Student: The target is a WD40 repeat from a flowering plant (Mesangiospermae), possibly one domain of a larger protein: MLYHTARINCLAWSPDNTMIATGSLDTCVIIYEISKPPSSRITIKGAHLGGVYGLAFTDNCNVVSSGEDACVRLWRLSPQ

The starting binder is a nanobody: EVQLVESGGGLVQAGGSLRLSCVASGITIEGLPLAWYRQPPGNERDWVATIWRTDLRYADSVKGRFTVSRDNAKNTLYLQMNSLEPEDTATYYCWDFDNHIWGQGTLVTVSS

Folding the sequences together gives this model.
């Protein structure tokens, strides 16, 4: 890939502004806690075959994603 | 090689203004989620501001005083800091969420 400025395709903030979720054409969803070092991020590999196109937090504990595979998935962040 | 280089820091009186620059090389910043963080002396890095396309978000401590922006033609991220307070003293870093890269930082000192 000779251009790499578009690897992250979608981004959403948690309602309390403490977390950022990013979704990528590399199939991953990554969750950052803004108050913590980015190295402490949570990575969900293979969230959507073909890439992640949409993200939203439904609340501070749940992220909904959509992707090229025509799926919508729910990811619980905490407590499990 | 991908690099982020911050500049524009310095000593400023309380109430003053500075504009920080973060110049990117090896990547095109257009369309990337980018952020400013700051590390006060003796403390951990704190989030300051994030830019994602047209969505601009700020830490509560800087809202109304700081403005994040980018100039795609110059491949540069900016932080305009107004009404500076001694509590704003820190080394300021830019962060690239896509490439997971920090700059080397630029020191801002606000004297009272």

How does it sit on the target?

Tutor: All structures and binding effects here are computed, not measured. Numbering runs sequentially along each chain.

The binder's Trp47, Thr50 and Arg57 gather around target Trp13, with Arg57 also hydrogen bonding to target Asn17. Pro33 in CDR1 and Trp52 in CDR2 cover the target stretch from Ile8 to Leu11. In CDR3, Phe97 meets target Ile20 and Tyr32, Asp98 lies against target Arg7 and Ile8, and His100 reaches target Tyr32 and Arg41. The binder's Trp95 and Trp102 rest on target Pro38.

Student: With that design as the reference, what does the swap R57Y do?

Tutor: It is predicted to be severely damaging. Arginine offers a flexible stem to target Trp13 and a polar tip to target Asn17, a combination a rigid ring probably cannot reproduce. The candidate has no reliable pose, so the tyrosine's contacts are unknown.

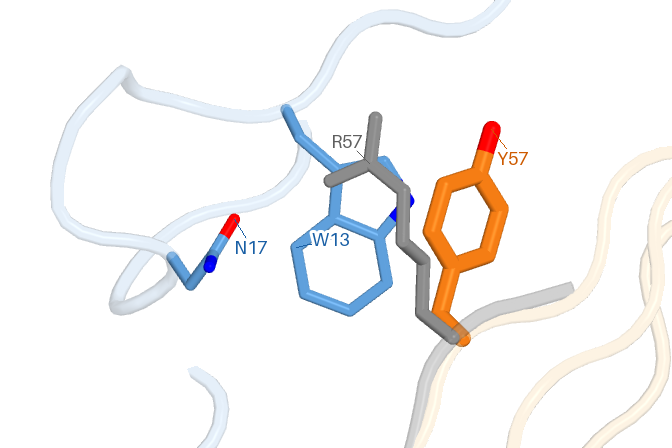
R57Y is overlaid on the earlier pose, with the old side chain gray, the new one orange, and target Trp13 and Asn17 blue. In every panel, a dashed line is a polar contact in that particular model; the text follows the consensus of the predictions, so the two can differ.

Student: What about T50S, in CDR2?

Tutor: Predicted affinity decreases sharply. Serine keeps the hydroxyl but lacks threonine's methyl group, which may be needed for a snug fit against target Trp13. That is an inference, since this candidate cannot be placed with confidence.

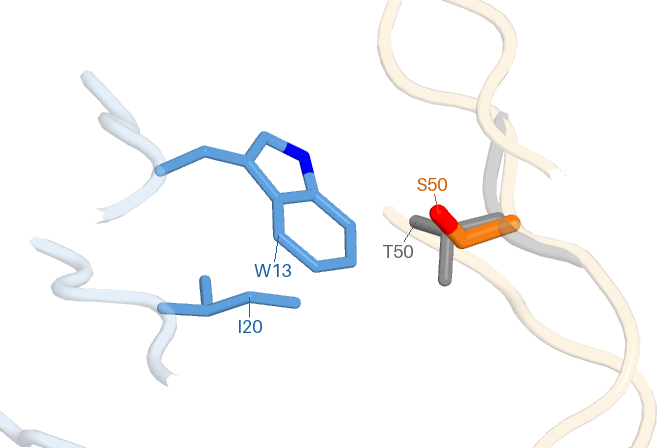
T50S is shown with target Trp13 and Ile20.

Student: And T28D, in CDR1?

Tutor: It is predicted to be tolerated, with no real change. Neither threonine nor aspartate holds a steady contact with the target here, which may be why the added charge matters little. The reference stays.

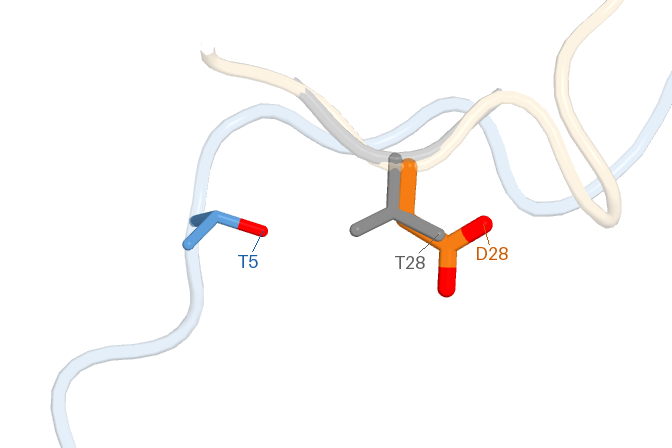
T28D appears near target Thr5.

Student: How does D55N fare?

Tutor: Predicted affinity decreases. Asp55 in CDR2 only grazes target Trp13, and the asparagine candidate's pose is uncertain. The two side chains are similar in shape, so the negative charge may matter, but the contacts do not show how.

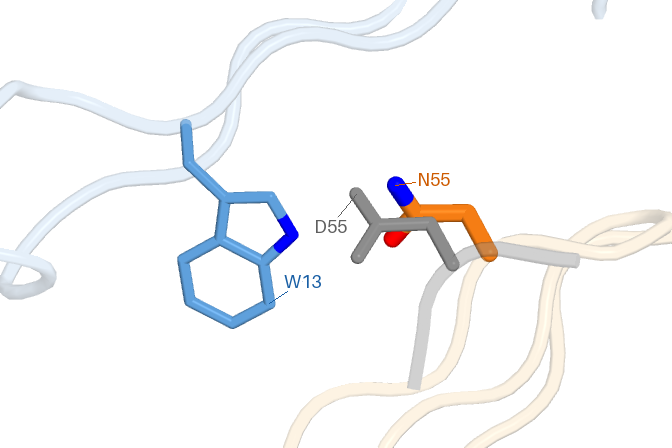
D55N is drawn beside target Trp13.

Student: What happens with D55M?

Tutor: This is predicted to be strongly damaging, and no dependable pose emerges. Methionine removes both the charge and the short polar group at the edge of target Trp13. Perhaps aspartate helps shape CDR2, since its faint contact hardly explains so large a loss.

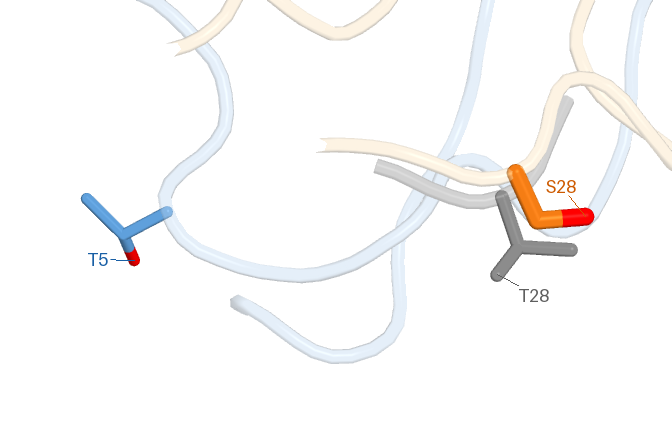
D55M is shown with target Leu11 and Trp13.

Student: What does T28S do?

Tutor: Predicted affinity is about unchanged. Serine, like threonine, makes no lasting target contact, so the methyl group seems dispensable in this reference. The swap is not carried forward.

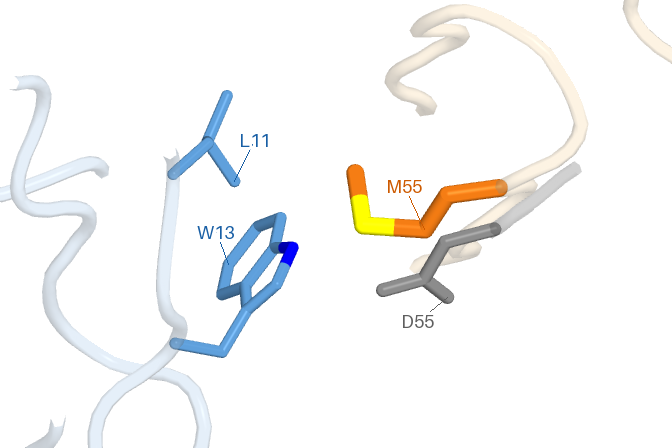
T28S is pictured with target Thr5.

Student: And D98S, in CDR3?

Tutor: It is predicted to be tolerated, without a gain, so Asp98 stays. Aspartate lies against target Arg7 and Ile8 and hydrogen bonds to the Ile8 backbone, whereas serine merely brushes target His4, Ala6 and Ile8. The contacts do not explain why losing that bond costs so little.

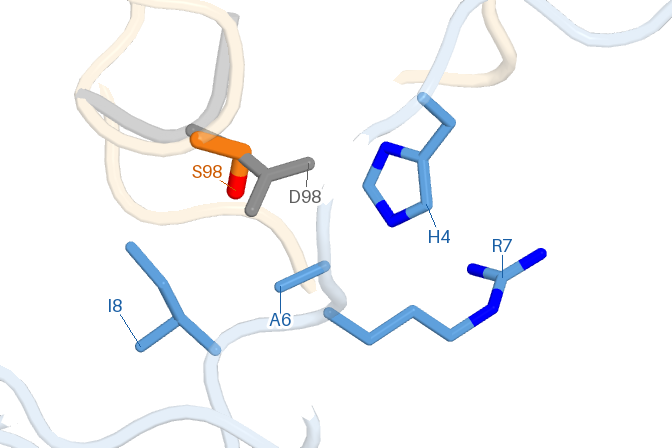
D98S appears among target His4, Ala6, Arg7 and Ile8.

Student: How about T50E?

Tutor: A large decrease in affinity is predicted, with no trustworthy pose. Threonine fits against target Trp13, and glutamate would bring a longer, charged side chain into largely nonpolar surroundings, probably a poor match in both size and chemistry.

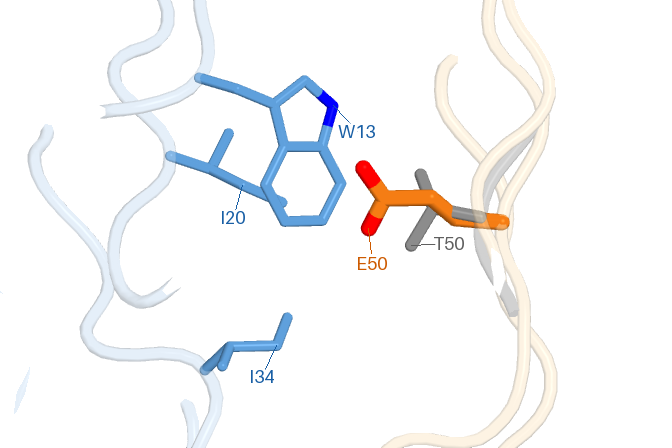
T50E is overlaid on the earlier pose with target Trp13, Ile20 and Ile34.

Student: What comes of R57I?

Tutor: It is predicted to be highly damaging. The binder's placement becomes uncertain, but an isoleucine side chain cannot replace the hydrogen bond to target Asn17. Together with tyrosine, it suggests that hydrophobic bulk beside target Trp13 is not enough.

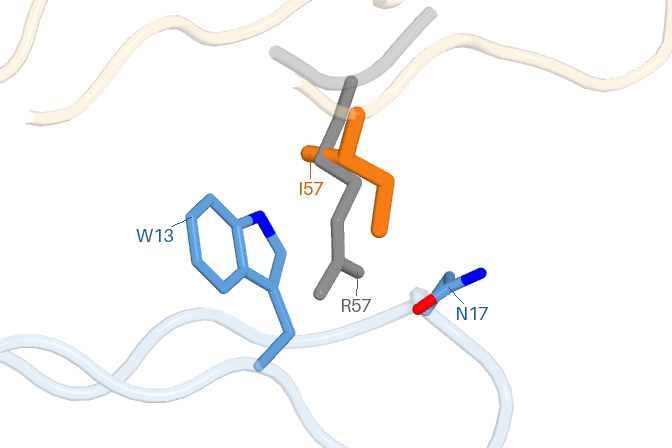
R57I is shown with target Trp13 and Asn17.

Student: And P33Y, in CDR1?

Tutor: Predicted affinity decreases steeply. Proline's compact ring nestles against target Ile8 and Leu11 while restricting the binder's backbone. Tyrosine may crowd that spot or alter the loop, though there is no reliable pose to tell which.

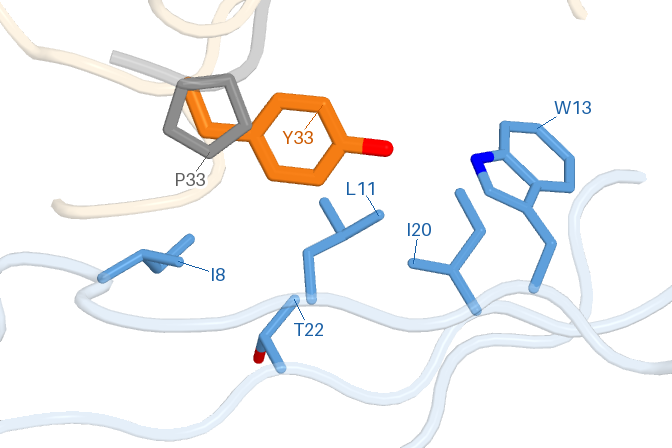
P33Y is drawn with target Ile8, Leu11, Trp13, Ile20 and Thr22.

Student: What does F97Y do?

Tutor: It is predicted to be advantageous, and this candidate becomes the reference. Tyrosine keeps phenylalanine's packing against target Ile20 and Tyr32, and its backbone now hydrogen bonds to that Tyr32. Since the bond does not use the added hydroxyl, the benefit may come from a subtle reseating of CDR3.

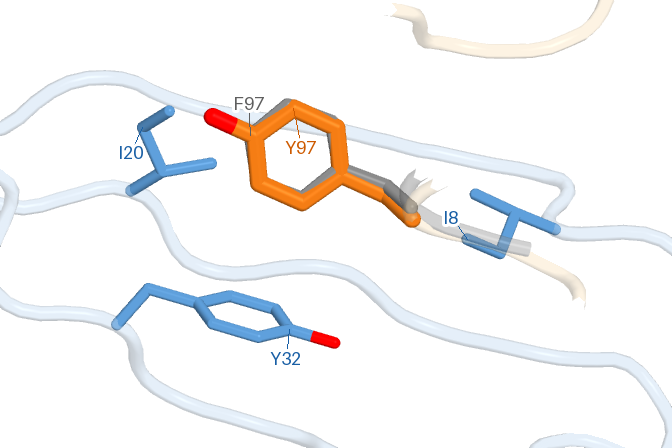
F97Y appears with target Ile8, Ile20 and Tyr32.

Student: With Tyr97 in place, what about T50N?

Tutor: Predicted affinity decreases greatly, and the pose is unresolved. Asparagine puts a polar amide where threonine meets target Trp13. Serine, glutamate and asparagine all lack threonine's branched, methyl-bearing shape, which is plausibly what this spot needs.

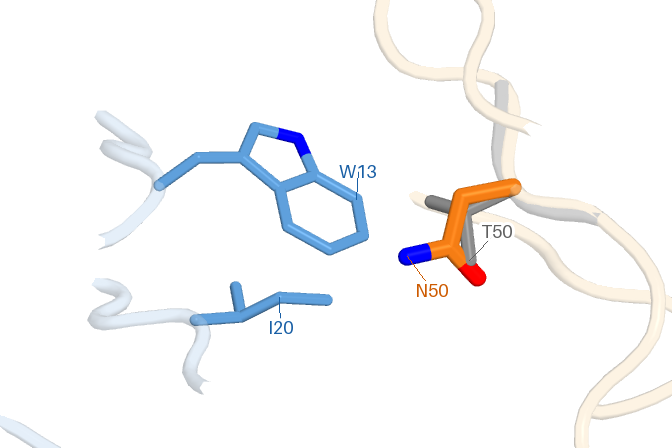
T50N is overlaid on the earlier pose beside target Trp13 and Ile20.

Student: How does D98T fare?

Tutor: It is predicted to be damaging. Threonine loses aspartate's hydrogen bond to the backbone of target Ile8 and only skims target Ala6 and Ile8. Serine loses that bond too and is tolerated, so the difference may lie in threonine's branching, which could sit awkwardly in this loop.

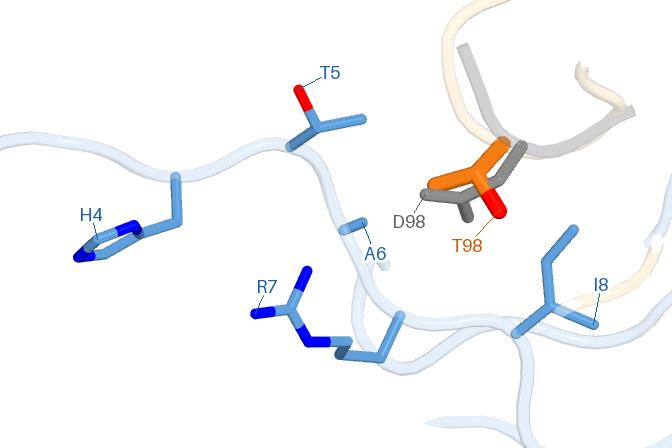
D98T is shown along target His4, Thr5, Ala6, Arg7 and Ile8.

Student: And Y97W?

Tutor: Predicted affinity decreases, so Tyr97 stays. Tryptophan still meets target Ile20 and Tyr32 and also reaches Ile34, while binder His100 gains packing against target Tyr32. However, position 97 loses its backbone hydrogen bond, and binder Tyr37 loses contact with target Pro38. The larger ring seems to gain contacts at the expense of the surrounding fit.

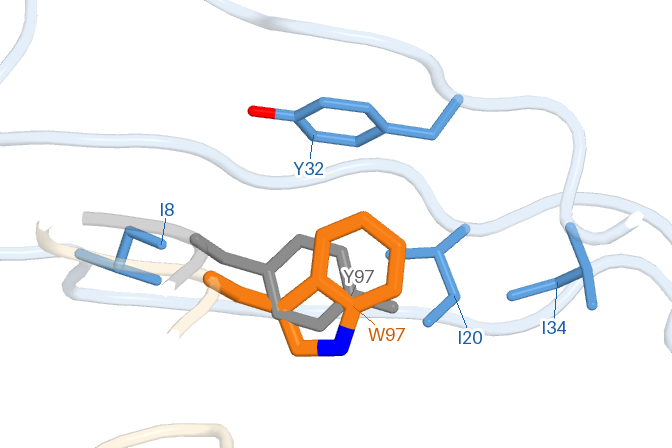
Y97W is pictured with target Ile8, Ile20, Tyr32 and Ile34.

Student: What happens with W52F, in CDR2?

Tutor: Predicted affinity increases, and Phe52 joins Tyr97 in the reference. Tryptophan spans target Ile8, Asn9, Cys10 and Leu11, while phenylalanine keeps only Cys10 and Leu11. Elsewhere, binder Ile27 comes to rest against target Thr5, so the smaller ring may let CDR1 settle closer.

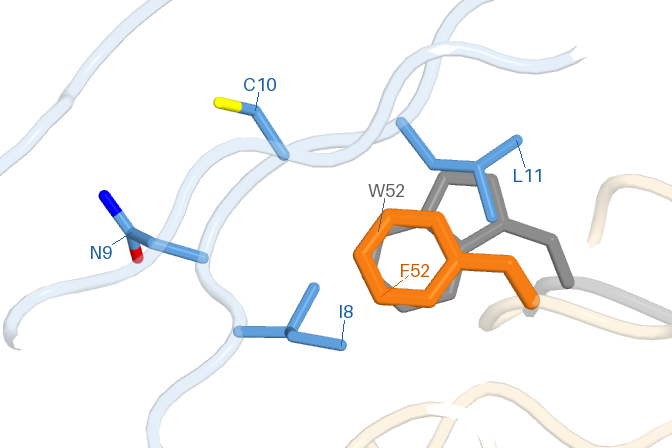
W52F appears with target Ile8, Asn9, Cys10 and Leu11.

Student: What does R57I do in this reference?

Tutor: Again it is predicted to be severely damaging, with no convincing placement. The swaps at 52 and 97 apparently do not relieve the need for arginine's packing on target Trp13 and its bond to target Asn17.

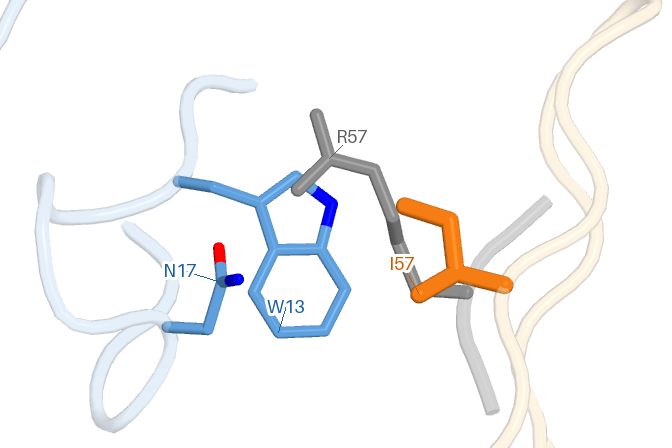
R57I is drawn beside target Trp13 and Asn17.

Student: How about P33G?

Tutor: Predicted affinity decreases sharply. Proline touches target Ile8 in this reference, while glycine has no steady contact. Binder Ile27, Thr28 and Leu32 also lose their respective contacts with target Thr5, His4 and Ala6. Binder Phe52 gains packing on target Ile8 and binder Arg53 bonds to target Asn9, but these do not compensate. With tyrosine also damaging, proline's compact rigidity probably helps position CDR1.

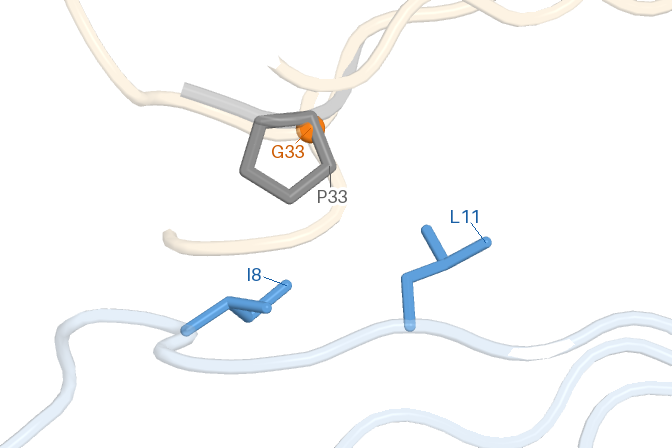
P33G is shown with target Ile8 and Leu11.

Student: And H100Y, in CDR3?

Tutor: It is predicted to be strongly damaging. Histidine here hydrogen bonds to target Tyr32 and Arg41, whereas tyrosine lies against both and bonds to neither. As with P33G, CDR1 loses its contacts with target His4, Thr5 and Ala6, while binder Phe52 and Arg53 pick up target Ile8 and Asn9. The backbone of binder Glu30 also bonds to target Arg7. The longer ring may both spoil the local hydrogen bonding and shift the binder.

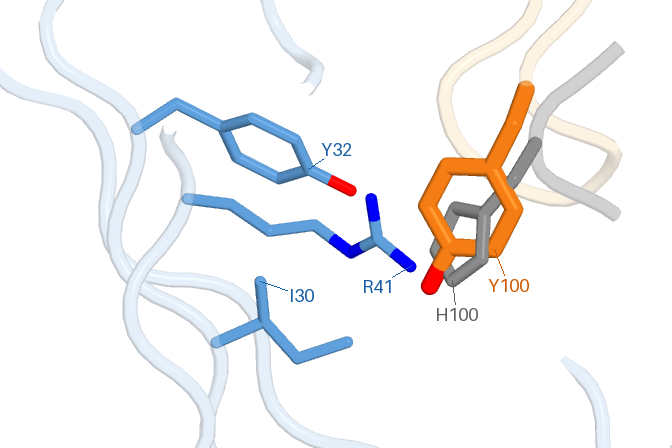
H100Y appears with target Ile30, Tyr32 and Arg41.

Student: What does E30R do?

Tutor: It is predicted to be tolerated, with affinity essentially level, and the reference stays. Neither side chain at this CDR1 position engages the target steadily, which probably explains why even reversing the charge has little effect.

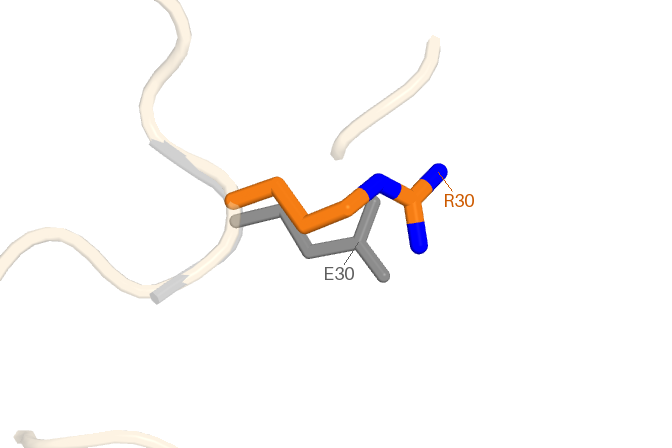
E30R is shown with no target residue close enough to draw.

Student: Which design comes out best overall?

Tutor: The one carrying W52F/F97Y: EVQLVESGGGLVQAGGSLRLSCVASGITIEGLPLAWYRQPPGNERDWVATIFRTDLRYADSVKGRFTVSRDNAKNTLYLQMNSLEPEDTATYYCWDYDNHIWGQGTLVTVSS

Its predicted binding is far better than the starting design's, and its interface is modelled with confidence.

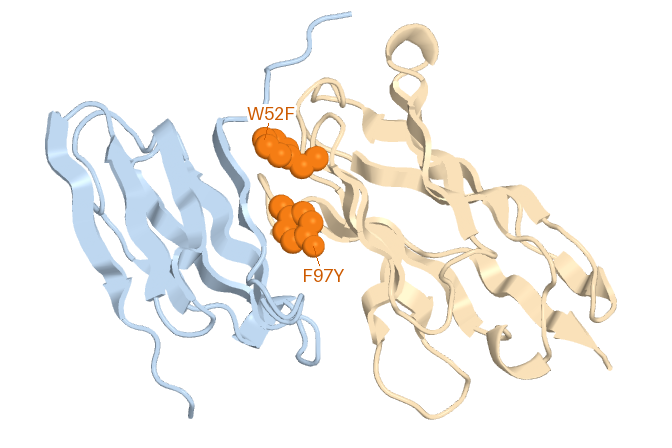
The whole final complex has the target in pale blue, the binder in pale orange, and the W52F/F97Y side chains as orange spheres.

Student: So what does this target want from a binder?

Tutor: The predictions favor closely fitted packing with a few well-placed polar groups. Around target Trp13, they favor the binder's small, branched Thr50 and long Arg57, which also bonds to target Asn17, with Asp55 retained nearby. They favor proline at binder position 33 against target Ile8, and histidine at 100 for bonding to target Tyr32 and Arg41. Binder Asp98 bonds to the target backbone at Arg7 and Ile8, though serine is tolerated in its place.

Single aromatic rings are preferred at binder positions 52 and 97: phenylalanine against target Cys10 and Leu11, and tyrosine against target Ile20 and Tyr32. Tyr97 keeps that packing in the final model, although its backbone hydrogen bond is no longer seen. Binder Trp47 covers target Trp13 and Ile34, and binder Tyr37, Trp95 and Trp102 surround target Pro38, but no swap tests those residues.

The predictions argue against tryptophan at 52 or 97, threonine at 98, and every replacement tried for Pro33, Thr50, Asp55, Arg57 and His100. Binder positions 28 and 30 look open to variation, with no predicted gain from the swaps tried there.